The site on this HD domain-containing protein from Acidobacteriota poses a problem of mixed chemistry. A binder has to cover a mostly helical patch of leucines and isoleucines while accommodating the arginines, glutamates and loop backbone around it.

Target sequence: MLRAIASICYSEHTPAMNYDLNFEYLIARLRPQLDEPQIAKVQHAYEVAQTAHSGQTRDEGTPYIVHPVRVAVSLVDELGLYSPTLVCSALLHDVIEDSDVTREDIERMFDEEIAEVVWLLTKLEEVSLREYLGRIEAAAHTGAPIVKLCDRLDNMRSV

The starting design is a 63-residue minibinder: MNLEAIFKEILDYIEELEEDDDDETKEIVKIFKRMLKSMVDWVKKYKKKQKEKKEKKKKKKKQ

Predicted complex (target, then binder):
């Protein structure tokens, strides 16, 4: 799905446009599926993530916020998942790791369900990669493994 | 939408990691493969629930 959409919308001379418009695209894809409070929650999650990643760039020079937005787009376009919890968690998944925002802040701003998924996705320095991934796998009921797999996919595609 | 295509793309990336023979890499690959299986199950369950919600809405509108 995402590859087919990218092929249709993507020309040899417009790759940067997908990065610049990804959030507006995400909202347009979600709007037929979600009610107004759910859309507002996704907008709020984007705003929190955008602030948290302010001034951060990826290796290719694009703003870091592009990555979490692409992960959220993958949930919608690749998997057909419109869960506000998983979409918000994808947008927020690096916020604890990359800023001063805490799990408690996310719970207060959103809810415990989103806070739990974001926390599961946060790699602590003292935790090995194997233990980190094992904890995500053990929490499969939350959907956290889905977000992690889409995160991995975006990182691999972004070479 | 083609769920098989995205699952296959993820699986191909995971299998590239298997070229490394060390024990830790093998364990990480096993975890990713189990996560991929759980993703398929989770997506199927989610779509079943969405379908049931739509059918309940249809019944309420008929009444």
């Amino acid at each position: 799905m995402l590859r087919a959409i990218a092929s249709i919308c993507y020309s040899e001379h417009t790759p940067a446009m997908n990065y610049d418009l990804n959030f507006e695209y995400l909202i347009a894809r979600l709007r037929p599926q979600l009610d107004e409070p759910q859309i507002a929650k996704v907008q709020h999650a984007y705003e929190v993530a955008q602030t948290a990643h302010s001034g951060q760039t990826r290796d290719e020079g694009t703003p870091y916020i592009v990555h979490p937005v692409r992960v959220a787009v993958s949930l919608v376009d690749e998997l057909g998942l419109y869960s506000p919890t998983l979409v918000c968690s994808a947008l927020l998944h690096d916020v604890i790791e990359d800023s001063d925002v805490t799990r408690e802040d996310i719970e207060r701003m959103f809810d415990e369900e989103i806070a739990e998924v974001v926390w599961l996705l946060t790699k602590l320095e003292e935790v090995s990669l194997r233990e980190y991934l094992g904890r995500i796998e053990a929490a499969a009921h939350t959907g956290a493994p889905i977000v992690k797999l889409c995160d991995r996919l975006d990182n691999m595609r972004s070479v | 939408m083609n769920l098989e295509a995205i699952f296959k793309e993820i699986l191909d990336y995971i299998e590239e990691l298997e070229e490394d023979d060390d024990d830790e890499t093998k364990e990480i690959v096993k975890i990713f493969k189990r996560m991929l299986k759980s993703m398929v199950d989770w997506v199927k369950k989610y779509k079943k629930k969405q379908k049931e919600k739509k059918e309940k809405k249809k019944k309420k509108k008929k009444q």

None of these binders has been made or assayed, so every structure and effect on binding is a prediction. The binder meets the site with two helices, and the starting design is the current lead at the outset. Residues discussed here belong to the binder if numbered up to 63, and otherwise to the target.

I31N replaces a helix 2 isoleucine that rests on target L133, G134 and E137. Predicted affinity falls. The asparagine keeps L133 and hydrogen bonds to E137 but leaves G134, suggesting that the polar bond does not repay the lost nonpolar cover.

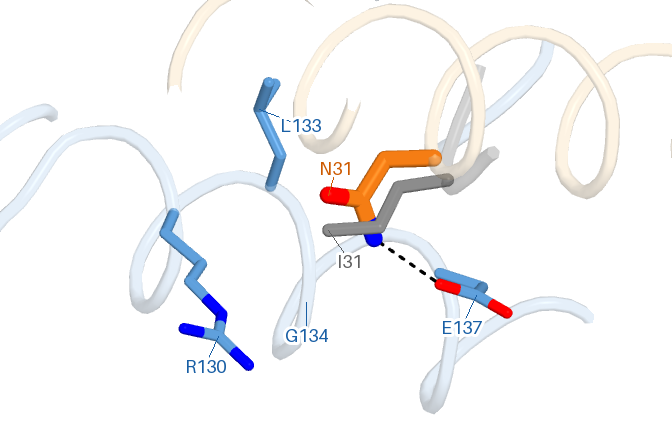
I31N beside target R130, L133, G134 and E137, with the old side chain gray, the new one orange and target residues blue. Each close-up shows one of several predicted models, with close polar atoms joined by dashes; only those that persist from model to model count as bonds in the text.

K47M changes a helix 2 lysine that hydrogen bonds to the backbone of target L79. Expected affinity is about the same, and the starting design stays. Methionine gives up the bond and lies against G80, perhaps an even trade.

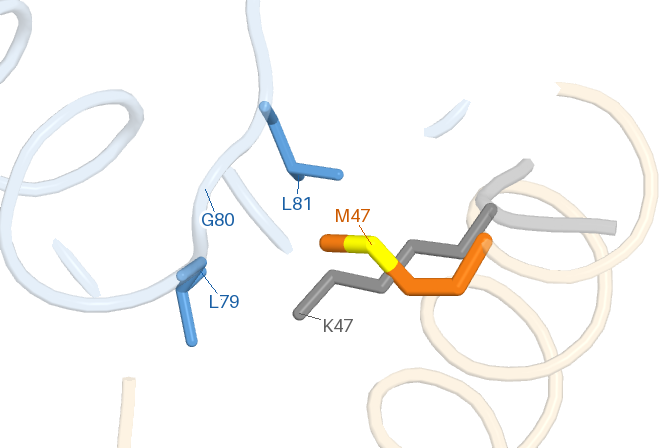
K47M with target L79, G80 and L81.

W42M exchanges a helix 2 tryptophan that touches target L81, L86, G143 and I146 and hydrogen bonds to the H141 backbone. Predicted affinity rises, and this mutant becomes the current lead. Methionine retains only G143 and I146, so the contacts alone do not explain the gain. A smaller, flexible side chain may let the helix seat more comfortably.

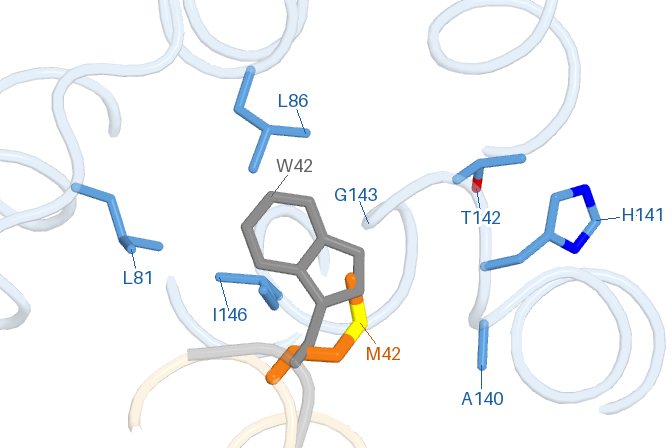
W42M among target L81, L86, H141, G143 and I146.

Y13F removes the hydroxyl from a helix 1 tyrosine lying on target L153 and M156. Modelled affinity holds level, so tyrosine is retained. Phenylalanine keeps M156 and loses L153, which suggests that neither the hydroxyl nor that contact contributes much.

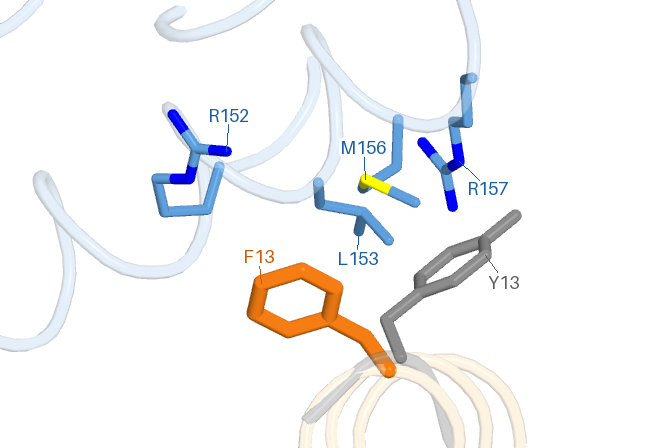
Y13F near target R152, L153, M156 and R157.

M35W alters a helix 2 methionine nestled among target I136, E137, P145, K148 and L149. The substitution is expected to reduce affinity greatly. Tryptophan keeps those neighbors, adds L133 and hydrogen bonds to E137, but binder I31 loses G134 and E137. The bulky ring probably makes room for itself at the expense of adjacent packing.

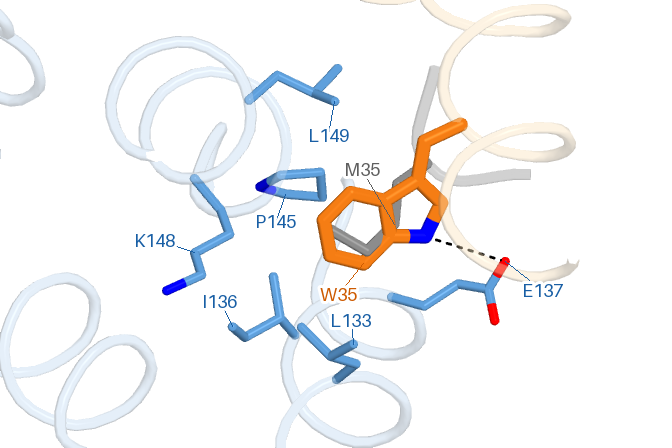
M35W amid target L133, I136, E137, P145, K148 and L149.

L36R puts arginine in place of a helix 2 leucine that contacts target L149. Predicted affinity falls sharply. The arginine finds no stable partner on the target, and the binder shifts, bringing its F7 and L11 onto L149. A charge beside this nonpolar surface likely disfavors the original arrangement.

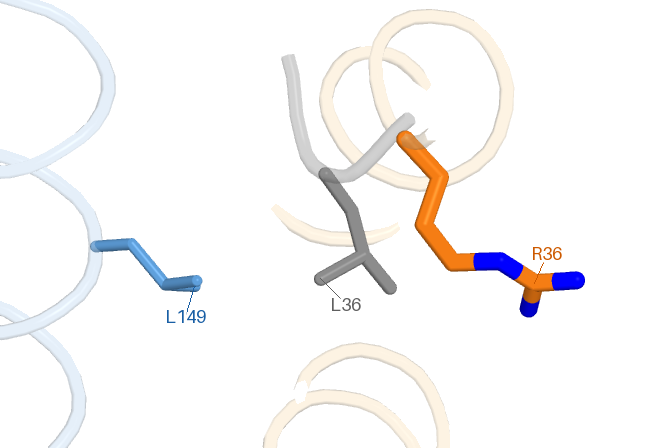
L36R next to target L149.

L17E replaces a helix 1 leucine that only grazes target R152. A large fall in predicted affinity follows, even though the glutamate forms a salt bridge with R152. Elsewhere, binder M39 loses I146 and M42 loses G143. The ion pair may not cover the cost of desolvating a carboxylate, or the leucine may support the binder's own fold.

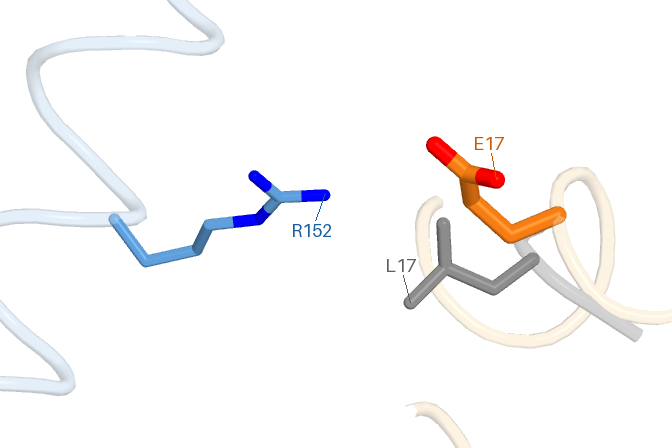
L17E with target R152.

M35L changes the methionine surrounded by target I136, E137, P145, K148 and L149. Computed affinity falls steeply. Leucine picks up L133 but no longer reaches K148 or L149, and binder I10 and Y13 come off L153. Taken with the tryptophan mutant, this points to a pocket suited to a long, unbranched side chain.

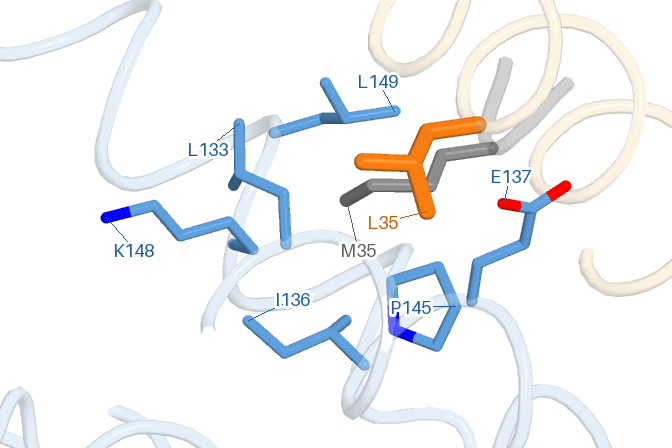
M35L amid target L133, I136, E137, P145, K148 and L149.

K47H substitutes the lysine that, in the current lead, just brushes target L79 and G80. It is expected to enhance affinity, and W42M+K47H becomes the current lead. Histidine both hydrogen bonds to the L79 backbone and rests on G80, whereas methionine here managed only the packing. That combination plausibly explains the gain. Binder M1 also meets E78 and L79, and Y13 gains a backbone hydrogen bond with R152.

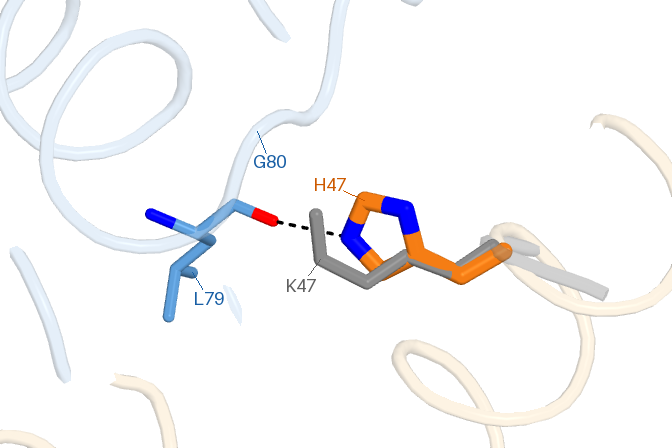
K47H beside target L79 and G80.

I10L swaps a helix 1 isoleucine, seated on target L149 and L153, for its isomer. The mutant's predicted affinity falls. Leucine touches the same residues, so its own contacts give no explanation. Different branching may nudge the helix, since binder M1 loses E78, L3 loses L79 and Y13 loses its bond with R152.

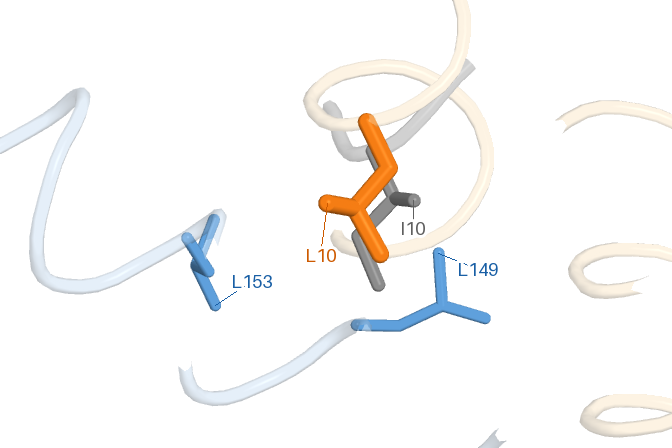
I10L against target L149 and L153.

I10N places an amide at that same position over target L149 and L153. This too is expected to reduce affinity. Asparagine makes only glancing contact with the two leucines, and binder F32 leaves L149. The position appears to favor both the greasiness and the shape of isoleucine.

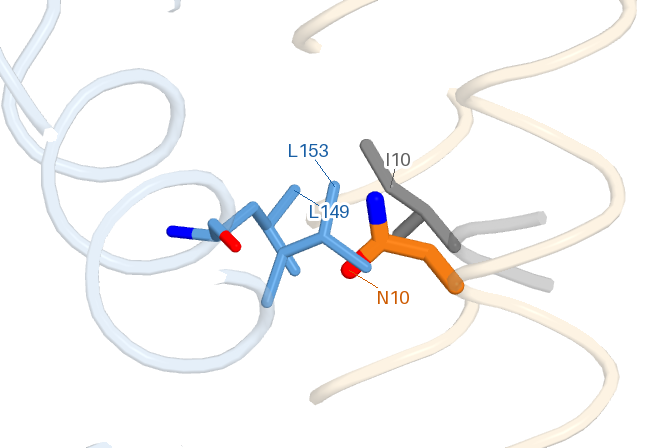
I10N with target L149 and L153.

S38A trims a helix 2 serine that scarcely reaches target A140. Predicted affinity is essentially unchanged, and the current lead stands. Alanine is just as marginal a neighbor of A140, although binder M42 now contacts that residue. The hydroxyl seems dispensable.

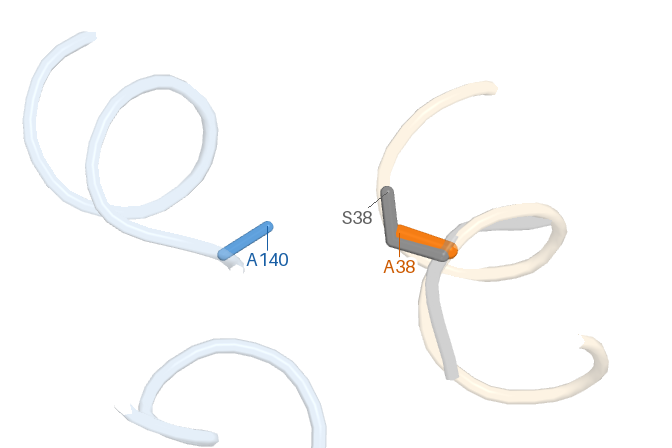
S38A near target A140.

I14Y replaces a helix 1 isoleucine in faint contact with target R152. Modelled affinity falls by a wide margin. Tyrosine hydrogen bonds to R152, but binder Y13 loses its backbone bond there, and M1 and L3 lose E78 and L79, respectively. The larger ring may disturb the seating of helix 1.

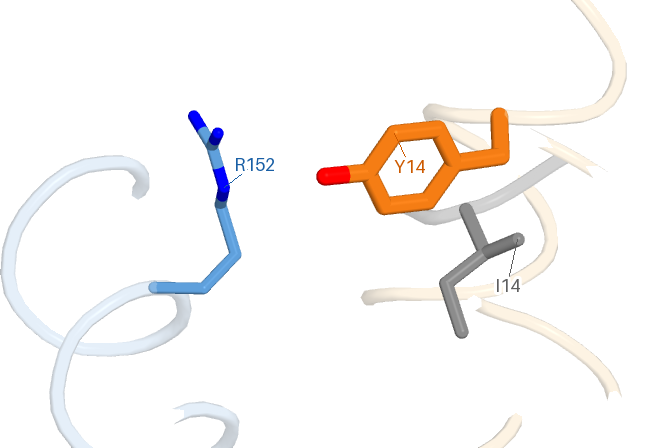
I14Y beside target R152.

M39F changes a helix 2 methionine that spans target L79, I146 and L149. The expected result is a large reduction in affinity. Phenylalanine keeps the leucines but loses I146, while binder F32 parts from L149 and M35 from K148. A rigid ring probably cannot follow the surface as methionine does.

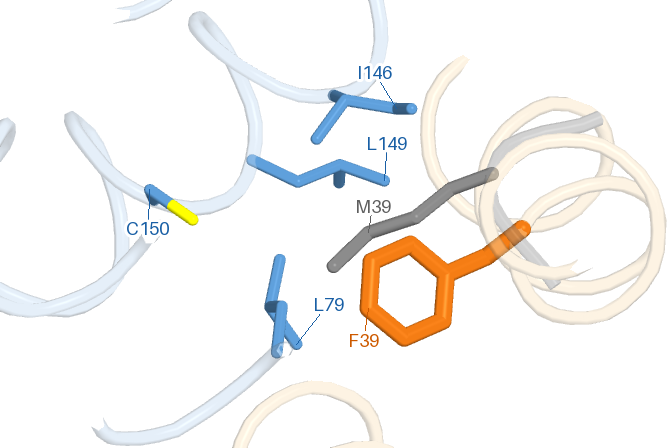
M39F among target L79, I146, L149 and C150.

I6V shortens a helix 1 isoleucine touching target E78 and L153. Predicted affinity hardly moves, and the substitution is not carried forward. Valine holds E78 and lets go of L153, a contact that seems to matter little from this position.

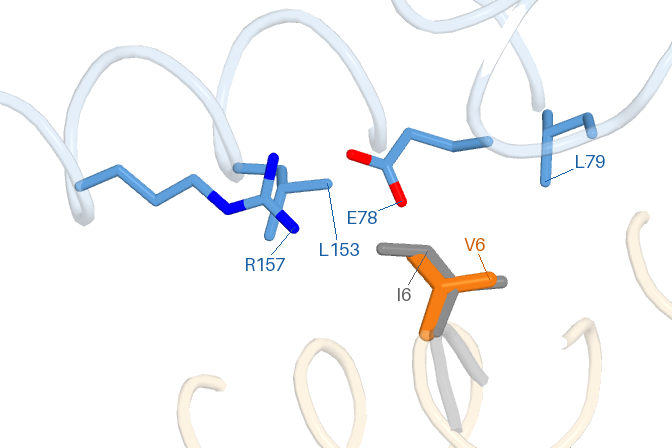
I6V with target E78, L79, L153 and R157.

Y13H exchanges the tyrosine that lies on target L153 and M156 and shares a backbone hydrogen bond with R152. Expected affinity stays level, leaving the current lead in place. Histidine preserves the bond and the M156 contact but not L153. As with phenylalanine, a ring that reaches M156 appears sufficient.

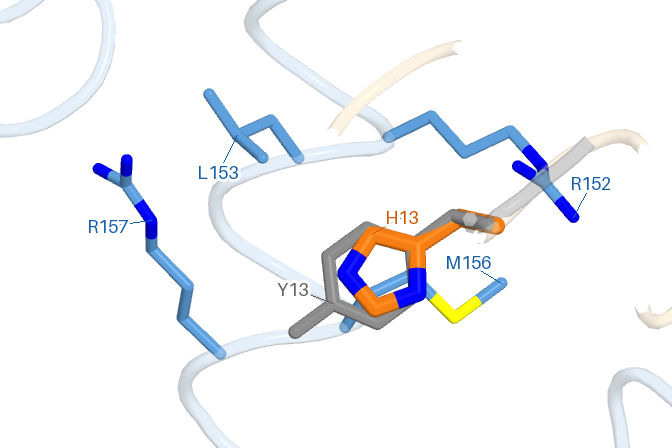
Y13H near target R152, L153, M156 and R157.

F32I replaces a helix 2 phenylalanine that bridges target L133, L149 and R152. Predicted affinity falls heavily. Isoleucine reaches only L133, and binder Y13 loses its bond with R152. The ring's breadth likely lets it cover a stretch that the shorter, branched chain cannot.

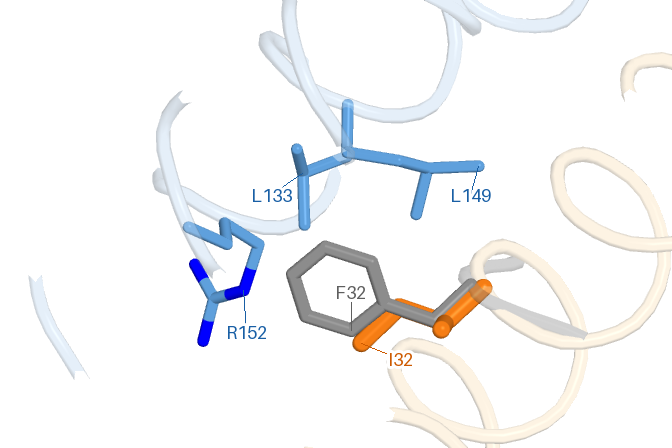
F32I among target L133, L149 and R152.

The best design overall is W42M+K47H, with a confidently modelled interface and a predicted affinity far above that of the start.

Final sequence: MNLEAIFKEILDYIEELEEDDDDETKEIVKIFKRMLKSMVDMVKKYHKKQKEKKEKKKKKKKQ

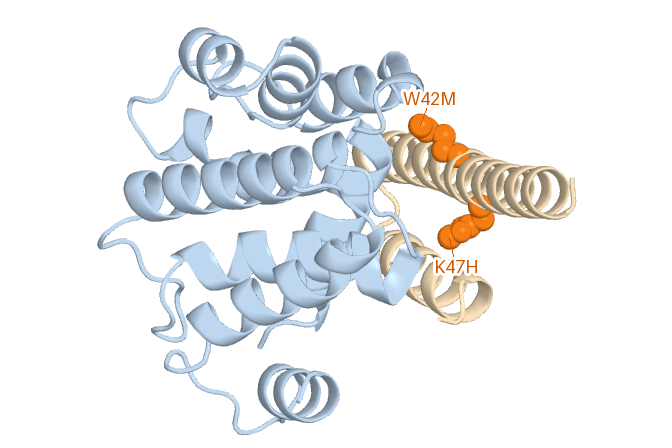
The final complex, with the target pale blue, the binder pale orange and the substituted side chains M42 and H47 as orange spheres.

The predictions favor a closely fitted nonpolar core over target L133, I146, L149 and L153. On helix 2, that means an aromatic ring at F32, flexible methionines at M35 and M39, and aliphatic side chains at I31 and L36. Helix 1 does best with isoleucine at I10 and with I14 and L17 retained, despite their modest contact with the target. Farther along helix 2, methionine is preferred to tryptophan at position 42, and position 47 favors histidine, which both packs against the target and hydrogen bonds to its backbone. Binder positions 6, 13 and 38 tolerate the conservative substitutions tried.

The predictions disfavor rings at binder positions 14, 35 and 39, altered branching at 10 and 35, a shorter chain at 32, amides at 10 and 31, and the charges tried at 17 and 36. New polar bonds to target E137 or R152 do not raise predicted affinity when they come from replacing a nonpolar side chain that already fits.